# Substitutions in a minibinder against a DUF1090 protein

The target is a DUF1090 domain-containing protein from Burkholderiales.

Target sequence: MTANFKHILAAGTLGLSLSFAHAADTTPPTTNDGKLTSEQARDLKTESKAEYKARKKVAEAQEGLDVADCKTSNLDSKNERDCKHDAKQMSKESKKEAKQIYKEEKADIKALKE

Starting binder: SPPRSALQRRALVRQMFAVLVALLPSLSMKQFNAIQESEARILKDKTMSLDEAKAQFQRDVEEIRRRN

A model of the two together, with the target as the first chain:
């Protein structure tokens, strides 16, 4: 992979849209038949971990909005407590799924490391 | 053929997350969780090709979004 991701996108701009864009997603470059160097593995794990943290932050933000909605919905005290409990449980489930995605990615990286 | 490169699988996960984020304002927390569960199931199936994985994710997202 060339070091200049932005240069590869010369027709456009910065590389943010490339990872989502249809053209670049079909065949990412490889240099070793799908095997990873130690440096490549570390970089992919760093990206994967950063995305996991981002997914957790999204879950926490959604929980905060749900809890605020619980408070403003004019529920009685029991309904408010149940509402908040459900919001917290759904956020916990979201973080669990985010962790599972990260776990699978780490396993992929480890399996292909050379 | 199944994706065999960690680069291909990382790119897939990045794309799935980008879709999830783009849909975020229109999703309930329940729908958000269901989409992440779909991502995890797709990744766990090591025999699924990249094209199959993308197609399955799109079908799952469409189905989840139809739920109220």
């Amino acid at each position: 992979m060339t070091a200049n991701f932005k240069h590869i996108l010369a027709a456009g701009t910065l590389g943010l849209s490339l990872s989502f864009a249809h053209a670049a997603d079909t065949t990412p470059p490889t240099t070793n038949d799908g095997k990873l160097t130690s440096e490549q593995a570390r970089d992919l794990k760093t990206e994967s971990k950063a995305e996991y943290k981002a997914r957790k932050k999204v879950a926490e933000a959604q929980e905060g909005l749900d809890v605020a909605d619980c408070k403003t919905s004019n529920l009685d005290s029991k309904n408010e407590r149940d509402c908040k409990h459900d919001a917290k449980q759904m956020s916990k489930e979201s973080k669990k799924e985010a962790k599972q995605i990260y776990k699978e990615e780490k396993a992929d990286i480890k399996a292909l490391k050379e | 053929s199944p994706p065999r490169s960690a680069l291909q699988r990382r790119a897939l996960v990045r794309q799935m997350f980008a879709v999830l984020v783009a849909l975020l304002p229109s999703l309930s927390m329940k729908q958000f969780n269901a989409i992440q569960e779909s991502e995890a199931r797709i990744l766990k199936d090591k025999t699924m090709s990249l094209d199959e994985a993308k197609a399955q994710f799109q079908r799952d997202v469409e189905e989840i979004r139809r739920r109220n």

All structures and changes in binding described here are computed predictions, not measurements.

## The helical faces near target F20 and R55

Trial 1, Q15->H/V19->I, ranks far worse than the starting design, which serves as the reference. Both original residues lie in binder helix 1 and rest against target F20, and neither replacement keeps a steady contact. The fit around this aromatic ring seems sensitive to side-chain shape.

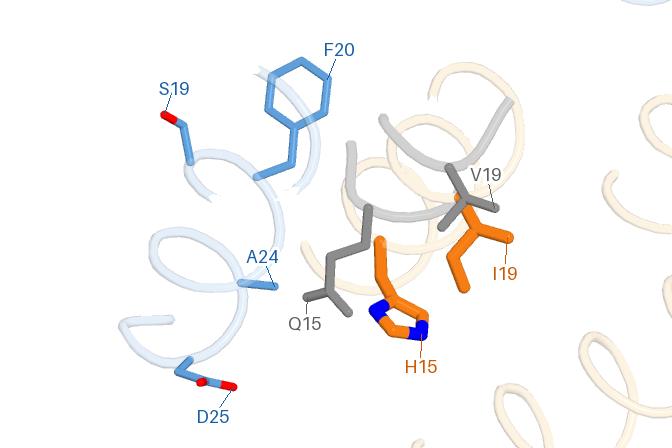
Q15->H/V19->I, with old side chains in gray, new ones in orange, and target S19, F20, A24 and D25 in blue. Only one of the repeated predictions is pictured each time, with dashes for its possible hydrogen bonds; the text counts only contacts that most of the models share.

In trial 2, Q36->R/E39->M in helix 2 is predicted to be deleterious. Binder R36 keeps a hydrogen bond to target S94 and pairs with E97, but lacks glutamine's bonds to R55 and the S94 backbone. Binder M39 gives up a salt bridge to target R55 and packing on I101, and the pose shifts. Releasing R55 from both positions is a plausible cost.

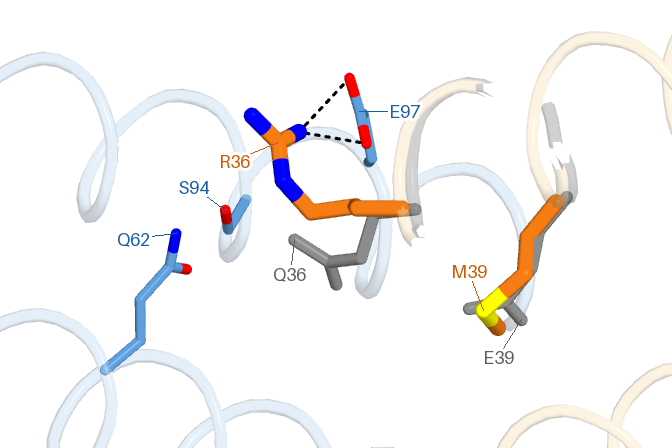
Q36->R/E39->M near target Q62, S94 and E97, with the old binder laid onto the new pose.

Trial 3, V13->R/K44->Y, has a strongly negative predicted effect. In the reference, V13 in helix 1 touches target E105, and K44 in helix 2 touches target E104. The variant cannot be placed reliably, so its contacts offer no explanation.

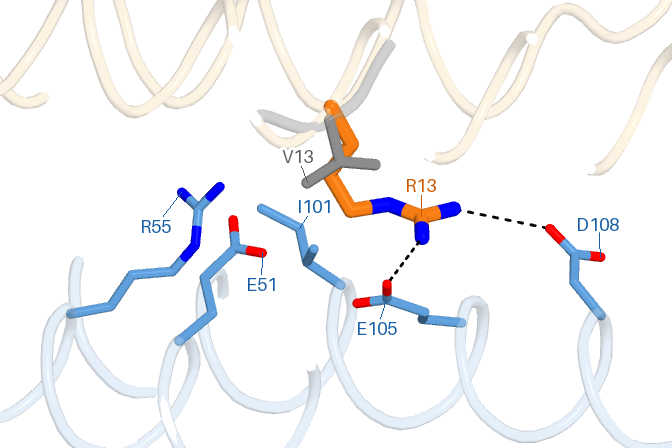
V13->R among target E51, R55, I101, E105 and D108.

## The first turns of helices 1 and 2

A6->E/R10->Q, trial 4, ranks far worse and yields no dependable pose. Binder A6 originally sits against target L36, I109 and L112, while binder R10 forms salt bridges with target E47, E51 and E105. Making helix 1 more negative beside these hydrophobic and acidic groups may be unfavorable.

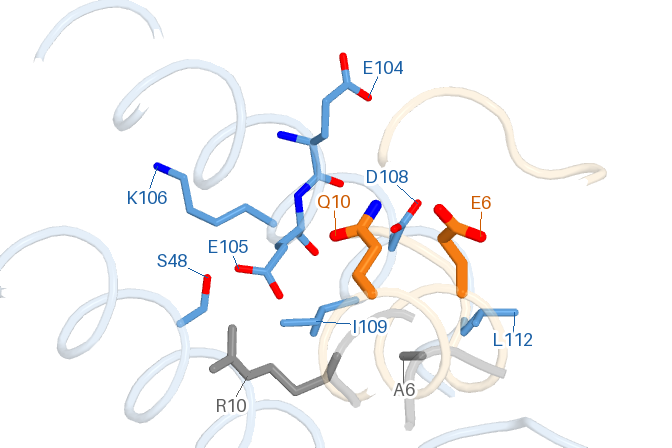
A6->E/R10->Q laid onto the reference pose, near target E105, D108, I109 and L112.

Trial 5, M29->L/F32->S, is predicted to destabilize the complex greatly. Early in helix 2, the reference's M29 lies against target A59, Q62, M90 and S91, and its F32 covers target V58 and Q62. A branched leucine and a small polar serine may fill this space poorly, though the variant's placement is too uncertain to tell.

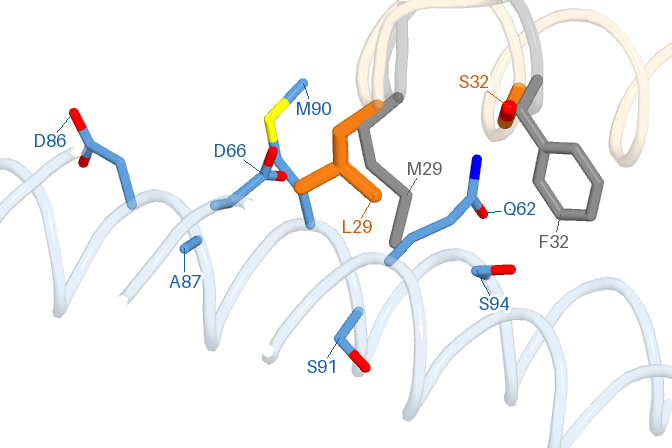
M29->L/F32->S laid onto the reference pose, near target Q62, M90 and S91.

Trial 6, R10->I/N33->R, is predicted to be beneficial and becomes the reference. Binder I10 trades arginine's salt bridges for packing on target E105 and I109. In helix 2, R33 replaces hydrogen bonds to target S94 and the M90 backbone with a D86 salt bridge and packing on M90. The pose shifts, and neither substitution can be credited alone, but the R10 salt bridges appear dispensable in this combination.

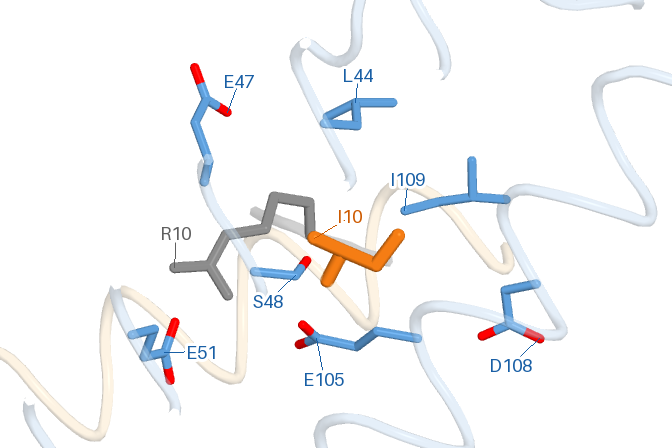
R10->I with target L44, E47, E51, E105 and I109.

## Polar contacts along the target helices

The predicted effect of trial 7, S1->D/L24->Q, is neutral, so the reference stays. The binder's first residue has no lasting contact in either form. In helix 1, Q24 exchanges leucine's packing on target V58 for hydrogen bonds to the V58 backbone and Q62. The pose moves and binder F32 and R33 leave target M90, perhaps offsetting the new bonds.

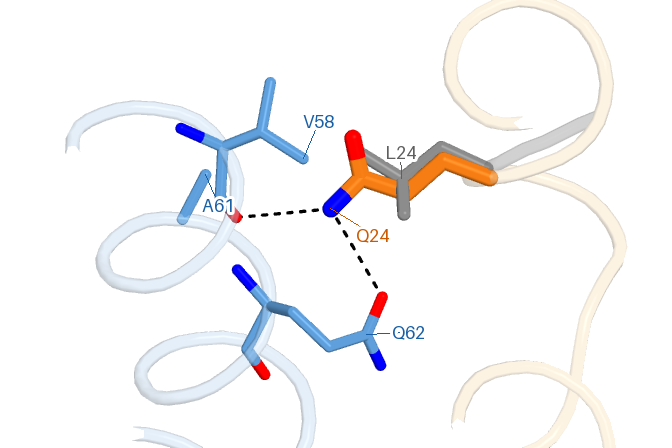
L24->Q near target V58, A61 and Q62, with the old binder laid onto the new pose.

Trial 8, E39->I/R65->L, ranks worse. Isoleucine cannot keep the salt bridge from binder position 39 to target R55. In helix 3, L65 only grazes target T13, where arginine made no steady contact, which is probably too little compensation.

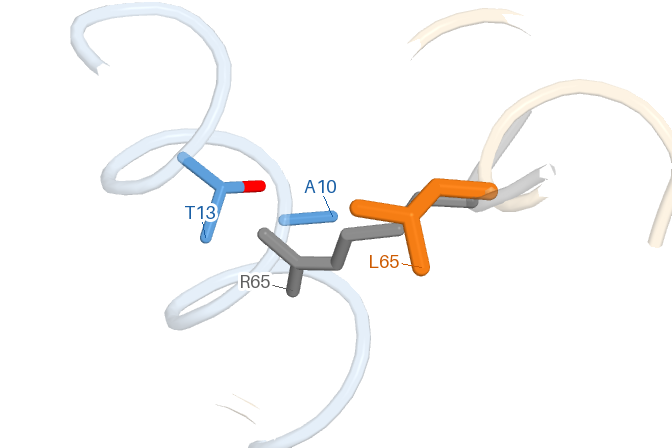
R65->L beside target A10 and T13.

For trial 9, R33->K/E39->I, the predicted effect is negative. Binder K33 still leans on target M90 but misses the D86 salt bridge despite keeping its charge, and the bridge to target R55 disappears again. Either loss could contribute.

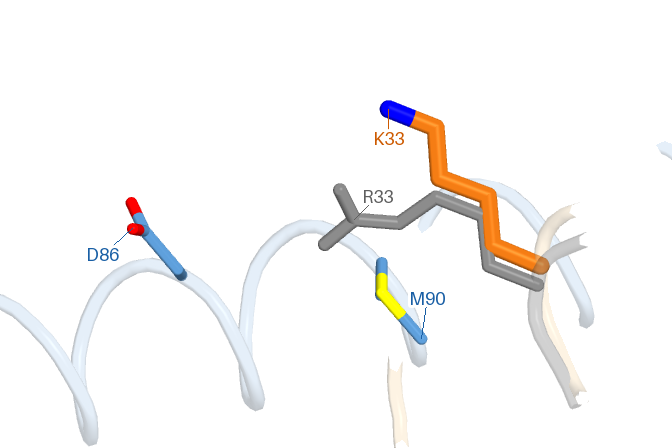
R33->K beside target D86 and M90.

Trial 10, R9->K/E39->H, is predicted to be highly deleterious. In helix 1, K9 loses arginine's salt bridge to target D108 and merely brushes E104. Binder H39 hydrogen-bonds to target R55, which may be a poor substitute for a charge pair. As the pose shifts, binder L24 also parts from target V58.

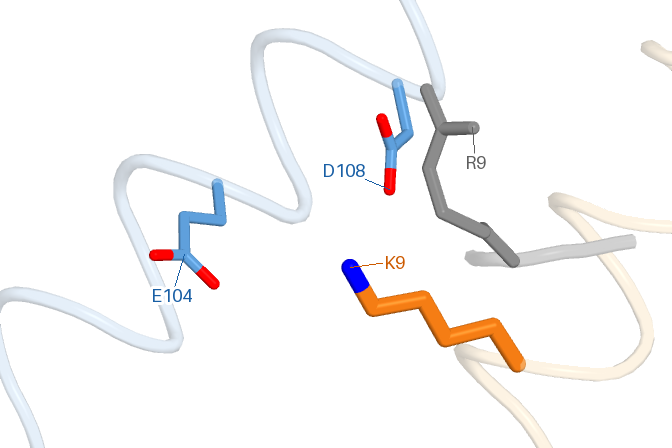
R9->K beside target E104 and D108.

## Packing around target F20, V58 and I101

Q15->A/A40->I, trial 11, is predicted to stabilize the complex and is carried forward as the reference. Binder Q15 touched target A23, whereas A15 nestles among F20, A23 and A24 in a shifted pose. In helix 2, A40 scarcely reached target E97, but I40 lies against E97, Q100 and I101. Trimming one side chain may allow a closer approach while enlarging the other fills a gap.

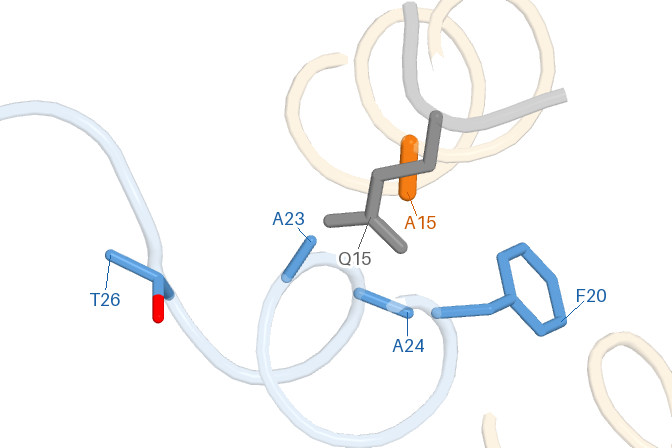
Q15->A with target F20, A23, A24 and T26.

Trial 12, A6->I/K54->Y, ranks far worse. Binder I6 keeps alanine's partners, target D108 and L112. The larger visible change is in helix 3, where K54 runs along target F20, A21 and A24 and forms a salt bridge with D25, while Y54 retains only F20. Lysine's hydrocarbon stem and charged tip seem well matched to this patch, though I6 may share the blame.

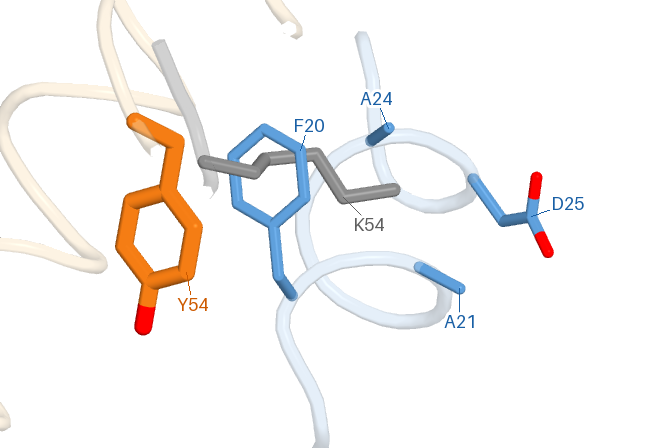
K54->Y with target F20, A21, A24 and D25.

Trial 13, R4->M/L24->Q, has a positive predicted effect and supplies the new reference. Binder position 4, in a loop, has no steady contact before or after, and Q24 rests on target V58 as leucine did. Elsewhere, binder R9 gains a salt bridge to target E104, and binder Q36 gains packing on target E97. The substituted residues' own contacts do not explain the gain, and L24->Q was part of a neutral pair in trial 7.

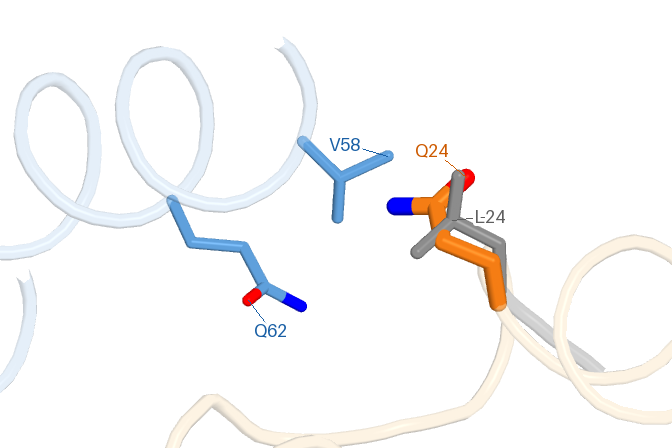
L24->Q beside target V58 and Q62.

In trial 14, V13->Y/A15->I is predicted to destabilize the complex severely. Binder Y13 keeps valine's contact with target E105, adds I101, and hydrogen-bonds through its backbone to R55. Binder I15, however, loses target F20, A23 and A24, and nearby binder L7 and A11 leave target T27. The branched side chain may be too bulky for the space alanine occupies.

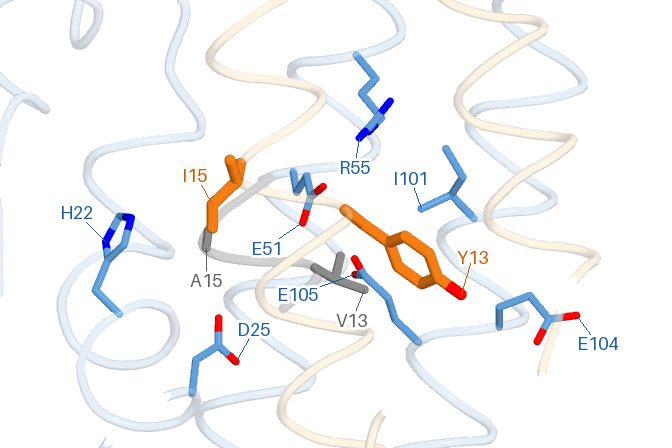
V13->Y/A15->I near target H22, D25, R55, I101 and E105.

## Hydrogen bonds and charges on helices 1 and 2

Trial 15, A11->Y/Q36->N, ranks about level with the reference and is not kept. Binder position 11 moves its packing from target T27 to P28. The shorter N36 still reaches target E97 but drops the hydrogen bonds to R55 and S94. Those bonds may be dispensable, or new ones from binder R14 to target S48 and the L44 backbone may compensate.

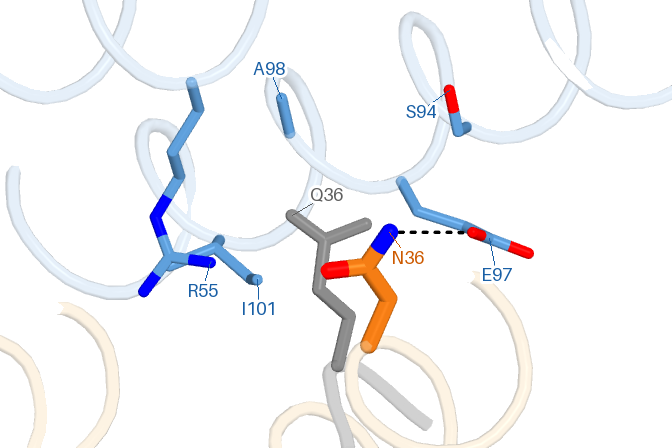
Q36->N among target R55, S94, E97, A98 and I101.

The predicted effect of R9->N/A15->E, trial 16, is sharply negative. Binder N9 forfeits the salt bridges to target E104 and D108, keeping only a glancing contact with D108. Binder E15 holds target F20 but loses A23 and A24. Both the lost charge pairs and a carboxylate in a nonpolar patch are plausible causes.

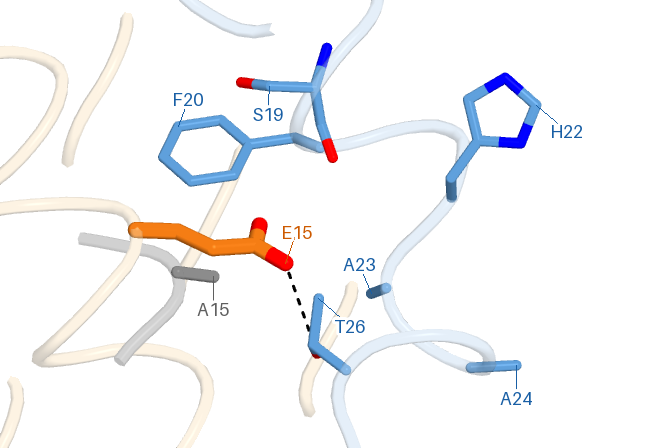
A15->E near target S19, F20, A23 and A24.

Trial 17, E37->Y/E39->Q, ranks worse. Binder Y37 removes a like-charge encounter with target E97, but also the packing there. Binder Q39 reduces the salt bridge with target R55 to a hydrogen bond and leaves I101. Since glutamine is close to glutamate in size, this again suggests that charge matters at position 39.

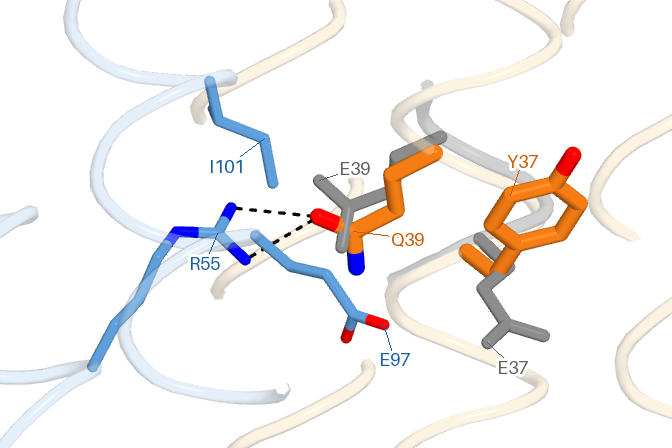
E37->Y/E39->Q with target R55, E97 and I101.

Trial 18, R14->Y/M29->S, is predicted to be deleterious. Binder Y14 replaces a salt bridge to target E47 with packing on L44 and hydrogen bonds to S48 and the L44 backbone. Binder S29 bonds to target D66 but abandons methionine's contacts with A59, Q62, M90 and S91. The new bonds apparently fail to repay these losses.

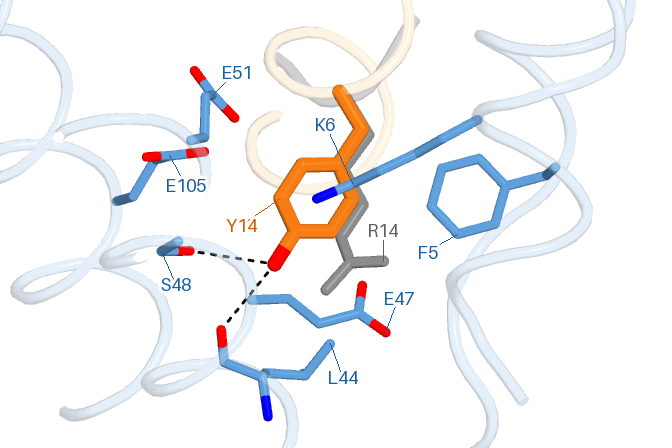
R14->Y near target L44, E47, S48 and E51.

## The loop after helix 1 and the face of helix 3

Trial 19, L27->V/F57->V, is predicted to be neutral, leaving the reference unchanged. In the loop, L27 only skims target Q62, while V27 reaches it with a backbone hydrogen bond. In helix 3, V57 meets target F20 as phenylalanine did, so an aromatic partner may be unnecessary there.

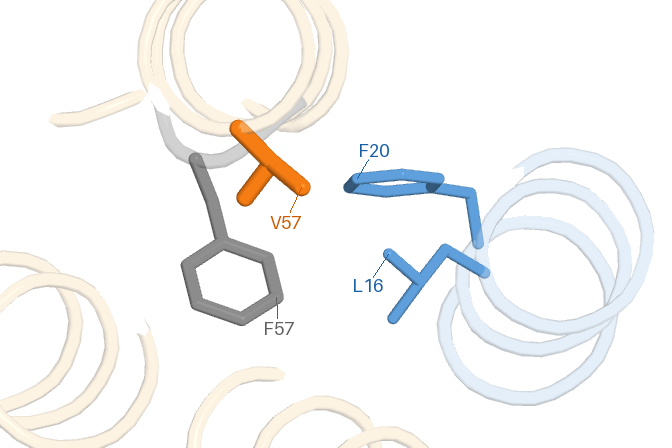
F57->V beside target L16 and F20.

## The whole interface

The best design comes from trial 13 and carries R4->M/R10->I/Q15->A/L24->Q/N33->R/A40->I. It ranks far better than the start, and its interface is predicted with confidence.

Final binder: SPPMSALQRIALVRAMFAVLVALQPSLSMKQFRAIQESEIRILKDKTMSLDEAKAQFQRDVEEIRRRN

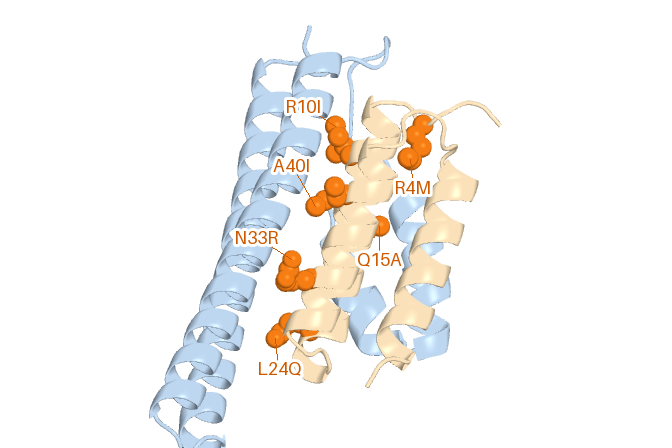
The final complex, with the target in pale blue, the binder in pale orange, and side chains that differ from the start as orange spheres.

Because every trial pairs substitutions, preferences at single positions are inferences. Around target F20, the predictions favor a small alanine at binder position 15, supported by binder V19 and by K54, which also reaches target D25. Along the target's helices they favor nonpolar packing from binder I10, M29, F32 and I40.

The most consistent predicted charge preference is binder E39 opposite target R55, since every variant lacking it ranks worse. The predictions also favor arginine at binder position 9, facing target E104 and D108, at 14, facing E47, and at 33, which pairs with target E97 in the final model. Binder positions 11, 24, 27, 36 and 57 tolerate at least some change.

The predictions argue against neutralizing binder E39, placing histidine, isoleucine or glutamate at 15, replacing R9 or K54, or shrinking M29 or F32 to serine. Variants that enlarge binder A6 or V13 also rank far worse. Added hydrogen bonds are no reliable sign of a predicted gain, especially when they come at the cost of close packing or a salt bridge.